The starting design was an antibody Fv modelled against the ribonuclease P protein component from Actinomycetes.

Target: MLSPRNRMRSSADFTETVRGGARGGGGTLMVHLNVGLTGESPLVGFVVSKAVGNSVVRHRVQRQLRHLMRERVNHVPAGARVVVRALPSAAGTPSERLGRDLDTALSVATRKVRR

Starting design: VH: EVQLQESGPGLVKPSETLSLTCTVSGFSLTSYIVSWVRQPPGKGLEWLGVMLSYGVAEYNSVFKSRLTISKDNSKNQVSLKLSSVTAADTAVYYCARSKLDISGLAYWGQGTLVTVSS VL: DIVLTQSPDSLAVSLGERATINCRASESVYSYRRNYLHWFQQKPGQPPKLLIYRASSRASGIPDRFSGSGSRTDFTLTISSLQAEDVAVYYCHQEVRAPATFGGGTKVEIK

This is the structural model for those sequences.
């Protein structure tokens, strides 16, 4: 599970990251990555809308994504603010596939912050 | 022990390129952000730019047409180049780094004076 | 660019008295529930020294007579009981957006 200290909680923080961040797609996922001037610990937020499924399905997808990001949080840029959005196709997708899609999405978004 | 040390020529002729190196120790440039700041004699601090941990630089727009910041992770060096210098570029040049998990430039080099003169 | 305006430009305060320095930002420095506004002390011939980070947190080794307050656009550095070693120039600095600008400085002297 992703540490509580790395969890994005405020709706304003989600909005700032989505509005100001670079986007990367990975098939079942969309990532928004905002990297500022500071090297603070990363924050990660998850968006799993009703389009993904009922509450049981959404909770499962969110738990899968928290687990996958725990393994990756130390490899994102210093000071990163990351929003991981589950697309409807994330429902019922195995964690191995979500992990590959997450890596793709993070890679695309990271390349875009490189100018 | 975290250290930053600026080095380079103290005198540069007008129209030439100012080249400085910040040599770091006690940390990895792959994990930390290094900033360049200058101070003209008797004046305030001017932020020049930053080298982000993954090799991208951000510049003060005032200087961006003349300024290049780069790094060499294997040599523990961050470089500054400022082209087409004038007397207005005479300043003490600093490199600085934040502490992990906090913002704010907690570690500074001693600074190096660069004089632009004929 | 975010302009930081410090006031006053200079300040003379008696030993043991309170010194108050203000910094106003032309745009909010609040992002991700933090104010990215820092305070530095600089003595002649020395690099700047970080005093306060993120508006109100004291840096390591900074005496508790130094405190910071404020939010978004309006910030204050307070020295509750001025000491002789506090004679310096003080700068505010923002790191919310490039260029990471500095204020113009406030010179603090003993009256």
């Amino acid at each position: 599970m992703l540490s509580p200290r790395n969890r994005m909680r405020s709706s304003a923080d989600f909005t700032e990251t989505v509005r100001g961040g670079a986007r990367g797609g990975g098939g079942t996922l969309m990532v928004h990555l905002n990297v500022g001037l500071t090297g603070e610990s990363p924050l990660v937020g998850f968006v799993v809308s009703k389009a993904v499924g009922n509450s049981v399905v959404r909770h499962r997808v969110q738990r899968q994504l928290r687990h996958l990001m725990r393994e990756r949080v130390n490899h994102v840029p210093a000071g990163a603010r990351v929003v991981v959005r589950a697309l409807p196709s994330a429902a019922g997708t195995p964690s191995e596939r979500l992990g590959r899609d997450l890596d793709t999405a993070l890679s695309v978004a990271t390349r875009k912050v490189r100018r | 022990e975290v250290q930053l040390q600026e080095s380079g020529p103290g005198l540069v002729k007008p129209s030439e390129t100012l080249s400085l190196t910040c040599t770091v120790s006690g940390f990895s440039l792959t994990s930390y952000i290094v900033s360049w700041v200058r101070q003209p004699p008797g004046k305030g601090l001017e932020w020049l730019g930053v080298m982000l941990s993954y090799g991208v630089a951000e510049y003060n727009s005032v200087f961006k047409s003349r300024l290049t910041i780069s790094k060499d992770n294997s040599k523990n060096q961050v470089s500054l180049k400022l082209s087409s210098v004038t007397a207005a570029d005479t300043a003490v040049y600093y490199c600085a780094r934040s502490k992990l998990d906090i913002s704010g430039l907690a570690y500074w080099g001693q600074g190096t004076l660069v004089t632009v003169s004929s | 660019d975010i302009v930081l305006t410090q006031s006053p430009d200079s300040l003379a305060v008696s030993l043991g008295e309170r010194a108050t320095i203000n910094c106003r930002a032309s745009e909010s420095v609040y992002s991700y529930r933090r104010n990215y506004l820092h305070w530095f002390q600089q003595k002649p011939g020395q690099p700047p020294k970080l005093l306060i980070y993120r508006a109100s947190s004291r840096a390591s080794g900074i005496p508790d007579r130094f405190s910071g307050s404020g939010s978004r656009t309006d910030f204050t550095l307070t020295i509750s009981s001025l000491q002789a070693e506090d004679v310096a120039v003080y700068y505010c600095h923002q790191e919310v957006r490039a260029p990471a600008t500095f204020g113009g400085g406030t010179k603090v002297e003993i009256k």

Numbering is sequential along each chain. Both antibody chains gathered around the target's G36–S41 loop, especially T38 and E40. To one side, CDR-L1 met the target helix carrying D13, E16 and T17; to the other, CDR-H2 rested against target V35, P77 and R114. All structures and changes in binding described here come from computation, not experiment.

## Step 1: heavy-chain 33

With heavy-chain I33->H, predicted affinity rose. The CDR-H1 isoleucine had simply leaned on target T38. Histidine kept that contact, hydrogen-bonded to the T38 backbone and reached target A78. Loops often leave backbone groups available for bonding, which may explain why a polar ring suited this spot. The replacement entered the working design.

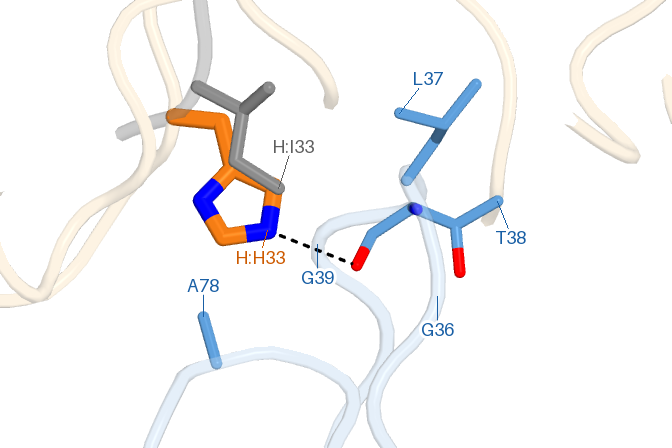
Heavy-chain I33->H near target T38 and A78, with the old side chain gray, the new one orange and target residues blue. Throughout, dashed lines are the polar contacts of just the one model drawn; only those that persist from model to model count as bonds in the text.

## Step 2: light-chain 36

Light-chain Y36->G made predicted affinity fall sharply. This CDR-L1 tyrosine had lain against target T38 and E40 and hydrogen-bonded to E40. Glycine has no side chain to do either job, a likely reason the variant could not be placed reliably. Tyrosine stayed.

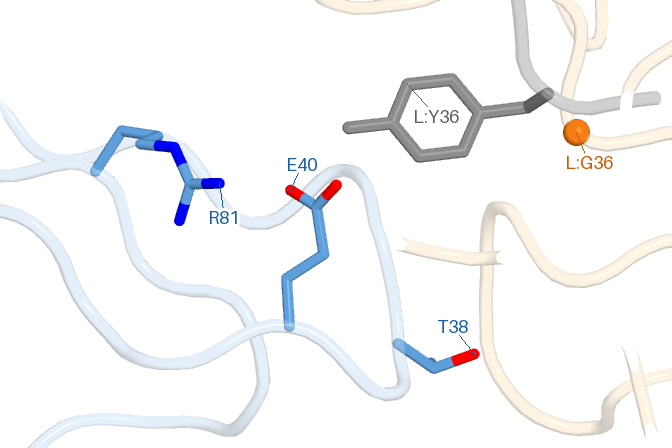
Light-chain Y36->G beside target T38, E40 and R81.

## Step 3: heavy-chain 31 and 33, light-chain 33

Heavy-chain S31->T/H33->R with light-chain R33->K brought a large fall in predicted affinity and was discarded. The serine had only grazed target A78, but the histidine had bonded to the target's T38 backbone, and light-chain R33 had formed a hydrogen bond with target S10 and a salt bridge with D13. No dependable binding arrangement emerged, and the blame cannot be assigned to one replacement.

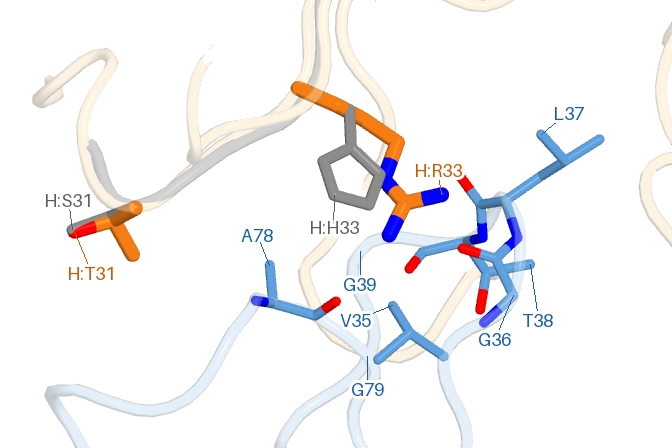
Heavy-chain S31->T/H33->R, overlaid on the earlier pose near target T38 and A78.

## Step 4: heavy-chain 33, light-chain 32 and 33

After heavy-chain H33->A and light-chain Y32->F/R33->G, predicted affinity fell steeply, so none was kept. Light-chain Y32 had nestled among target D13, E16, T17 and R81, with hydrogen bonds that included T17 and N34. Phenylalanine lacks its hydroxyl, glycine cannot pair with target D13, and alanine cannot reproduce the histidine's bond. Any of these losses could have mattered, and the variant's placement was uncertain.

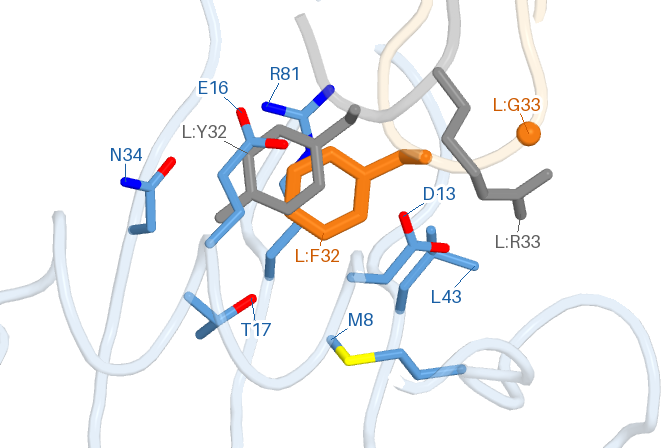
Light-chain Y32->F/R33->G near target D13, E16, T17 and N34.

## Step 5: heavy-chain 53, 54 and 102

Heavy-chain S53->E/Y54->V/I102->V lowered predicted affinity greatly and was dropped. The serine and isoleucine had merely brushed target A78 and E40, respectively, whereas the tyrosine had covered target V35, P77 and R114. Losing that broad ring is a plausible cause, but it was not tested alone, and the new complex was too uncertain to interpret.

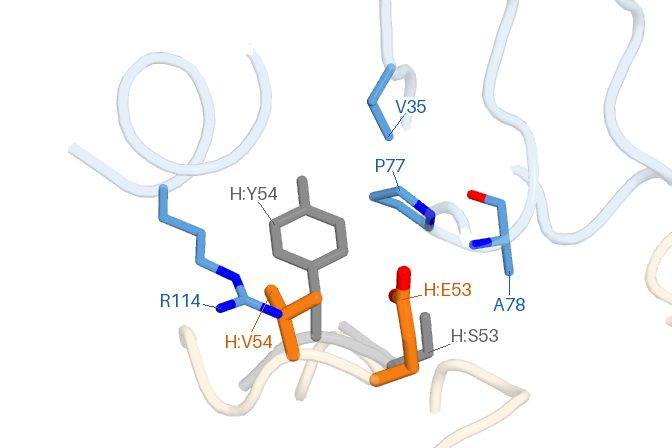
Heavy-chain S53->E/Y54->V, overlaid on the earlier pose near target V35, P77, A78 and R114.

## Step 6: light-chain 31

The single replacement light-chain S31->M caused a large fall in predicted affinity. Serine had hydrogen-bonded to target E16, which methionine hardly reached. Neighbouring light-chain Y32 also lost backbone-mediated bonds with target E16 and T17, suggesting that the small serine helped seat CDR-L1 against the helix. It was retained.

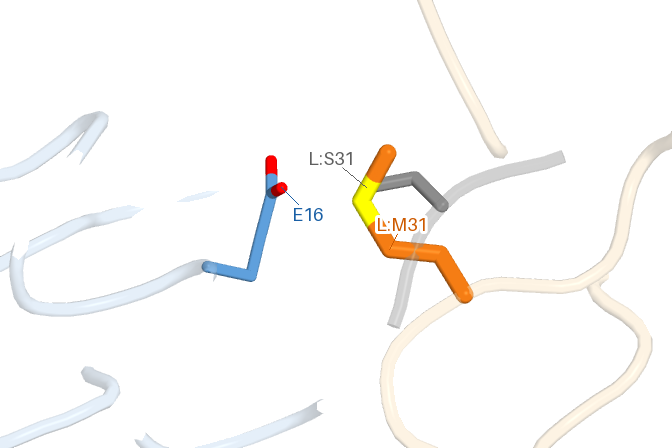
Light-chain S31->M beside target E16.

## Step 7: heavy-chain 33

Heavy-chain H33->V left predicted affinity about level. Valine still touched target T38 but gave up the backbone bond and the A78 contact. Meanwhile, heavy-chain L52 and E58 settled against target L37, perhaps compensating. The hydrogen bond therefore looked dispensable, although the working design kept histidine.

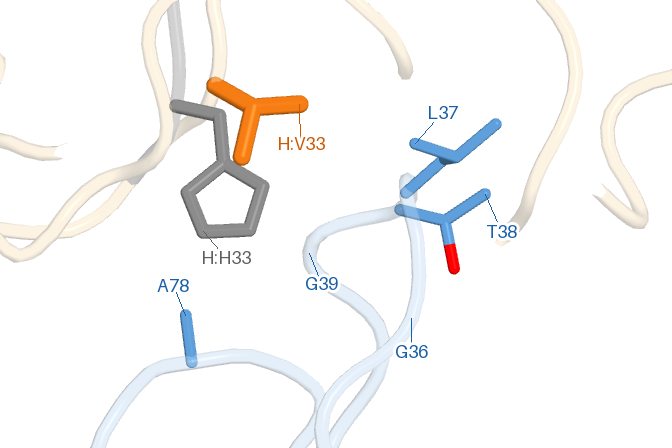
Heavy-chain H33->V near target L37, T38 and A78.

## Step 8: heavy-chain 33

When heavy-chain H33->A was tried alone, predicted affinity fell. Alanine made no lasting target contact, and light-chain E95 lost its hold on target T38 too. Read alongside valine, this suggests the position needed enough bulk to reach that threonine. Histidine remained.

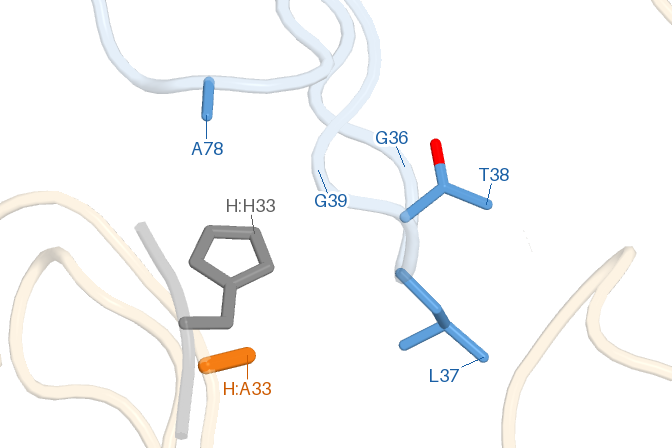
Heavy-chain H33->A near target T38, G39 and A78.

## Step 9: heavy-chain 102

Heavy-chain I102->Q produced a large rise in predicted affinity and was carried forward. This CDR-H3 isoleucine had skimmed target E40; glutamine lightly touched T38, G39 and E40. Heavy-chain E58 gained contact with target L37, while heavy-chain H33 and Y54 lost target A78 and V35, respectively. A neutral amide may suit this polar loop better than a hydrocarbon, but the contacts do not explain the size of the gain.

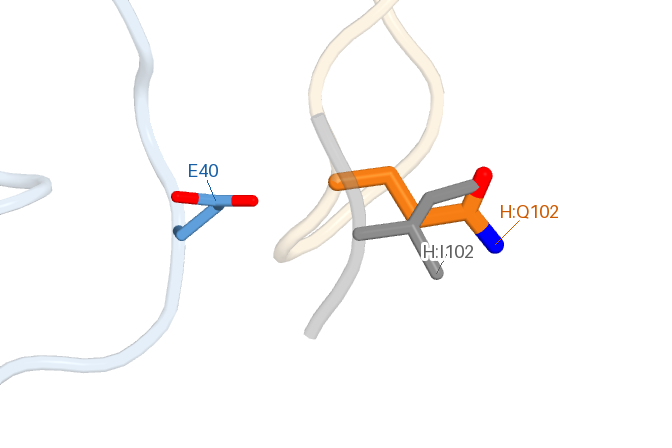
Heavy-chain I102->Q beside target E40.

## Step 10: heavy-chain 52 and 54, light-chain 96

Together, heavy-chain L52->R/Y54->F and light-chain V96->L raised predicted affinity, and all joined the working design. Arginine hydrogen-bonded to the backbone of target G36, which leucine had only brushed. Phenylalanine kept target P77 and R114 and recovered V35. The new CDR-L3 leucine grazed target L37, where valine had made no steady contact.

Elsewhere, heavy-chain W47 met target L37 and light-chain Y32 met target L43, while light-chain R33, Y36 and A98 loosened from target S10, T38 and L37, respectively. No single replacement can take the credit.

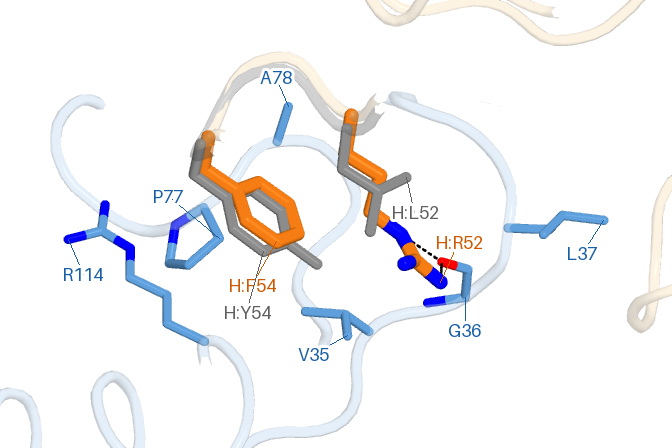
Heavy-chain L52->R/Y54->F near target V35, G36, P77 and R114.

## Step 11: heavy-chain 102

With heavy-chain Q102->R, predicted affinity fell a long way. Glutamine had sat lightly against target G39 and E40. Arginine might have been expected to pair with that glutamate, yet no trustworthy complex resulted. Its length or charge may have been hard to accommodate, and glutamine stayed.

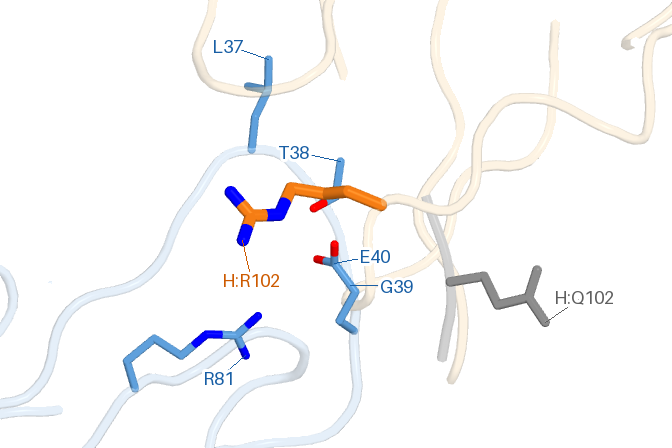
Heavy-chain Q102->R, overlaid on the earlier pose near target G39, E40 and R81.

## Step 12: heavy-chain 103

Heavy-chain S103->D sent predicted affinity sharply down and was rejected. Aspartate preserved serine's contact with target T38 but put a negative charge close to target E40. Repulsion probably outweighed any benefit from a new contact between light-chain R34 and that glutamate.

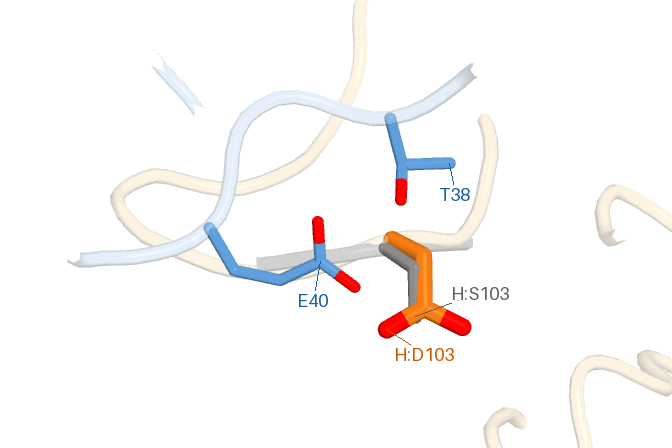
Heavy-chain S103->D beside target T38 and E40.

## Step 13: heavy-chain 56 and 101, light-chain 33

Combining heavy-chain V56->K/D101->L with light-chain R33->I cut predicted affinity severely, so the working design stood. Valine had rested on target R114 and aspartate on target S41, while the arginine by now only skirted target R9, S10 and D13. Lysine beside target R114 could be repulsive, but with no reliable geometry and simultaneous changes, that remains a guess.

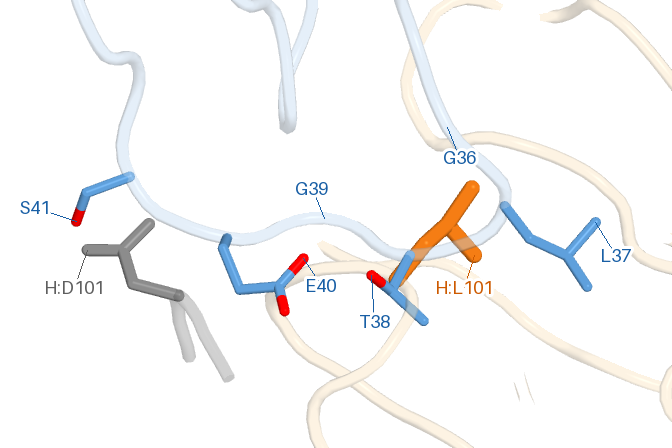
Heavy-chain D101->L, overlaid on the earlier pose along the target's G36–S41 loop.

## Step 14: heavy-chain 101

After heavy-chain D101->K, predicted affinity was essentially unchanged. Lysine kept the contact with target S41 and added E40, and light-chain A98 regained target L37. Tolerance of a charge reversal suggests that charge mattered little here. Aspartate was kept.

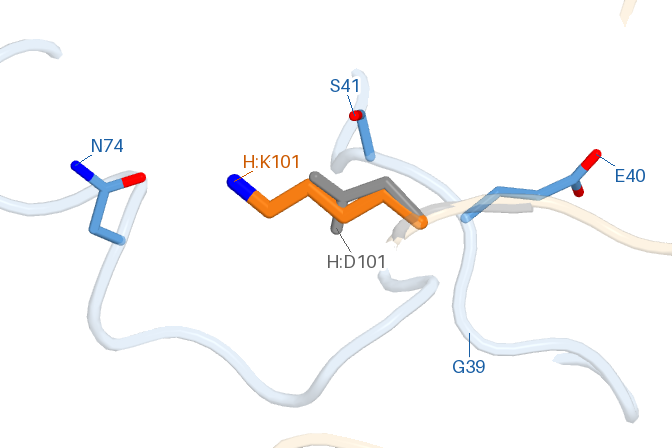
Heavy-chain D101->K near target E40 and S41.

## Step 15: heavy-chain 56, light-chain 31 and 36

Heavy-chain V56->I with light-chain S31->L/Y36->P led to a steep fall in predicted affinity and was set aside. The valine had contacted target R114, while the serine and tyrosine had hydrogen-bonded to target E16 and E40. The variant's position was unresolved, but removing both hydroxyls fits the losses in steps 2 and 6. Isoleucine's own effect is unknown.

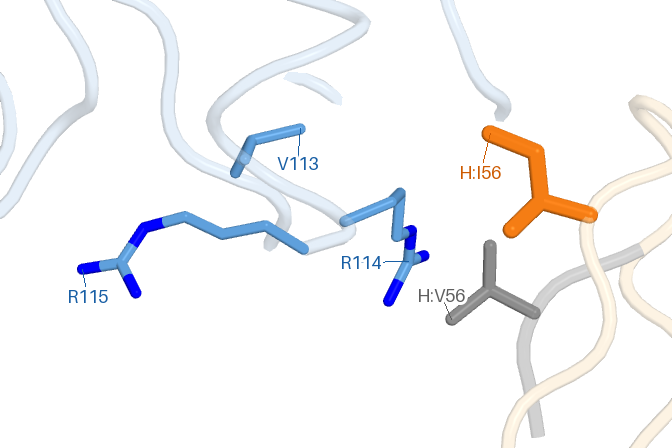
Heavy-chain V56->I near target V113, R114 and R115.

## What this target wants

The best design came from step 10, with predicted affinity far above the start. It carried heavy-chain I33->H/L52->R/Y54->F/I102->Q and light-chain V96->L.

Final design: VH: EVQLQESGPGLVKPSETLSLTCTVSGFSLTSYHVSWVRQPPGKGLEWLGVMRSFGVAEYNSVFKSRLTISKDNSKNQVSLKLSSVTAADTAVYYCARSKLDQSGLAYWGQGTLVTVSS VL: DIVLTQSPDSLAVSLGERATINCRASESVYSYRRNYLHWFQQKPGQPPKLLIYRASSRASGIPDRFSGSGSRTDFTLTISSLQAEDVAVYYCHQELRAPATFGGGTKVEIK

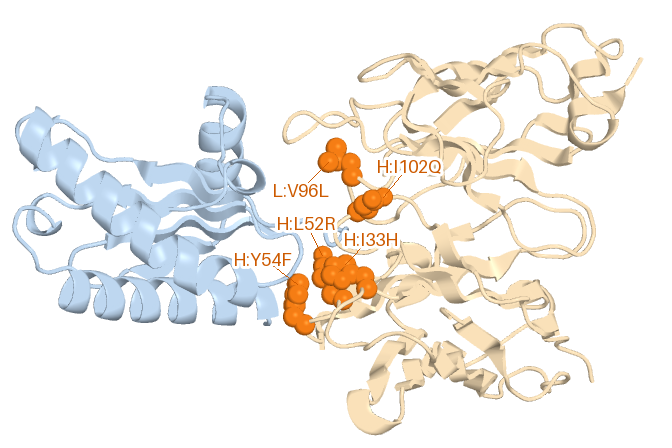
The final complex, with the target pale blue, the binder pale orange and changed side chains as orange spheres.

At the target helix, the predictions favor a small hydrogen-bonding residue at light-chain 31 for target E16, with light-chain Y32 reaching target T17 and N34, although that tyrosine was never changed alone. Around the target loop, they favor tyrosine at light-chain 36 for target E40, histidine or valine at heavy-chain 33 against target T38, and neutral, polar glutamine at heavy-chain 102. Heavy-chain R52 at the target's G36 backbone and an aromatic ring at heavy-chain 54 over target V35, P77 and R114 are supported only by combined replacements.

Heavy-chain 101 appears to accept either charge. The predictions argue against an acid at heavy-chain 103, arginine at heavy-chain 102, a bulky hydrophobic residue at light-chain 31, and trimming heavy-chain 33 or light-chain 36 until it can no longer reach the loop.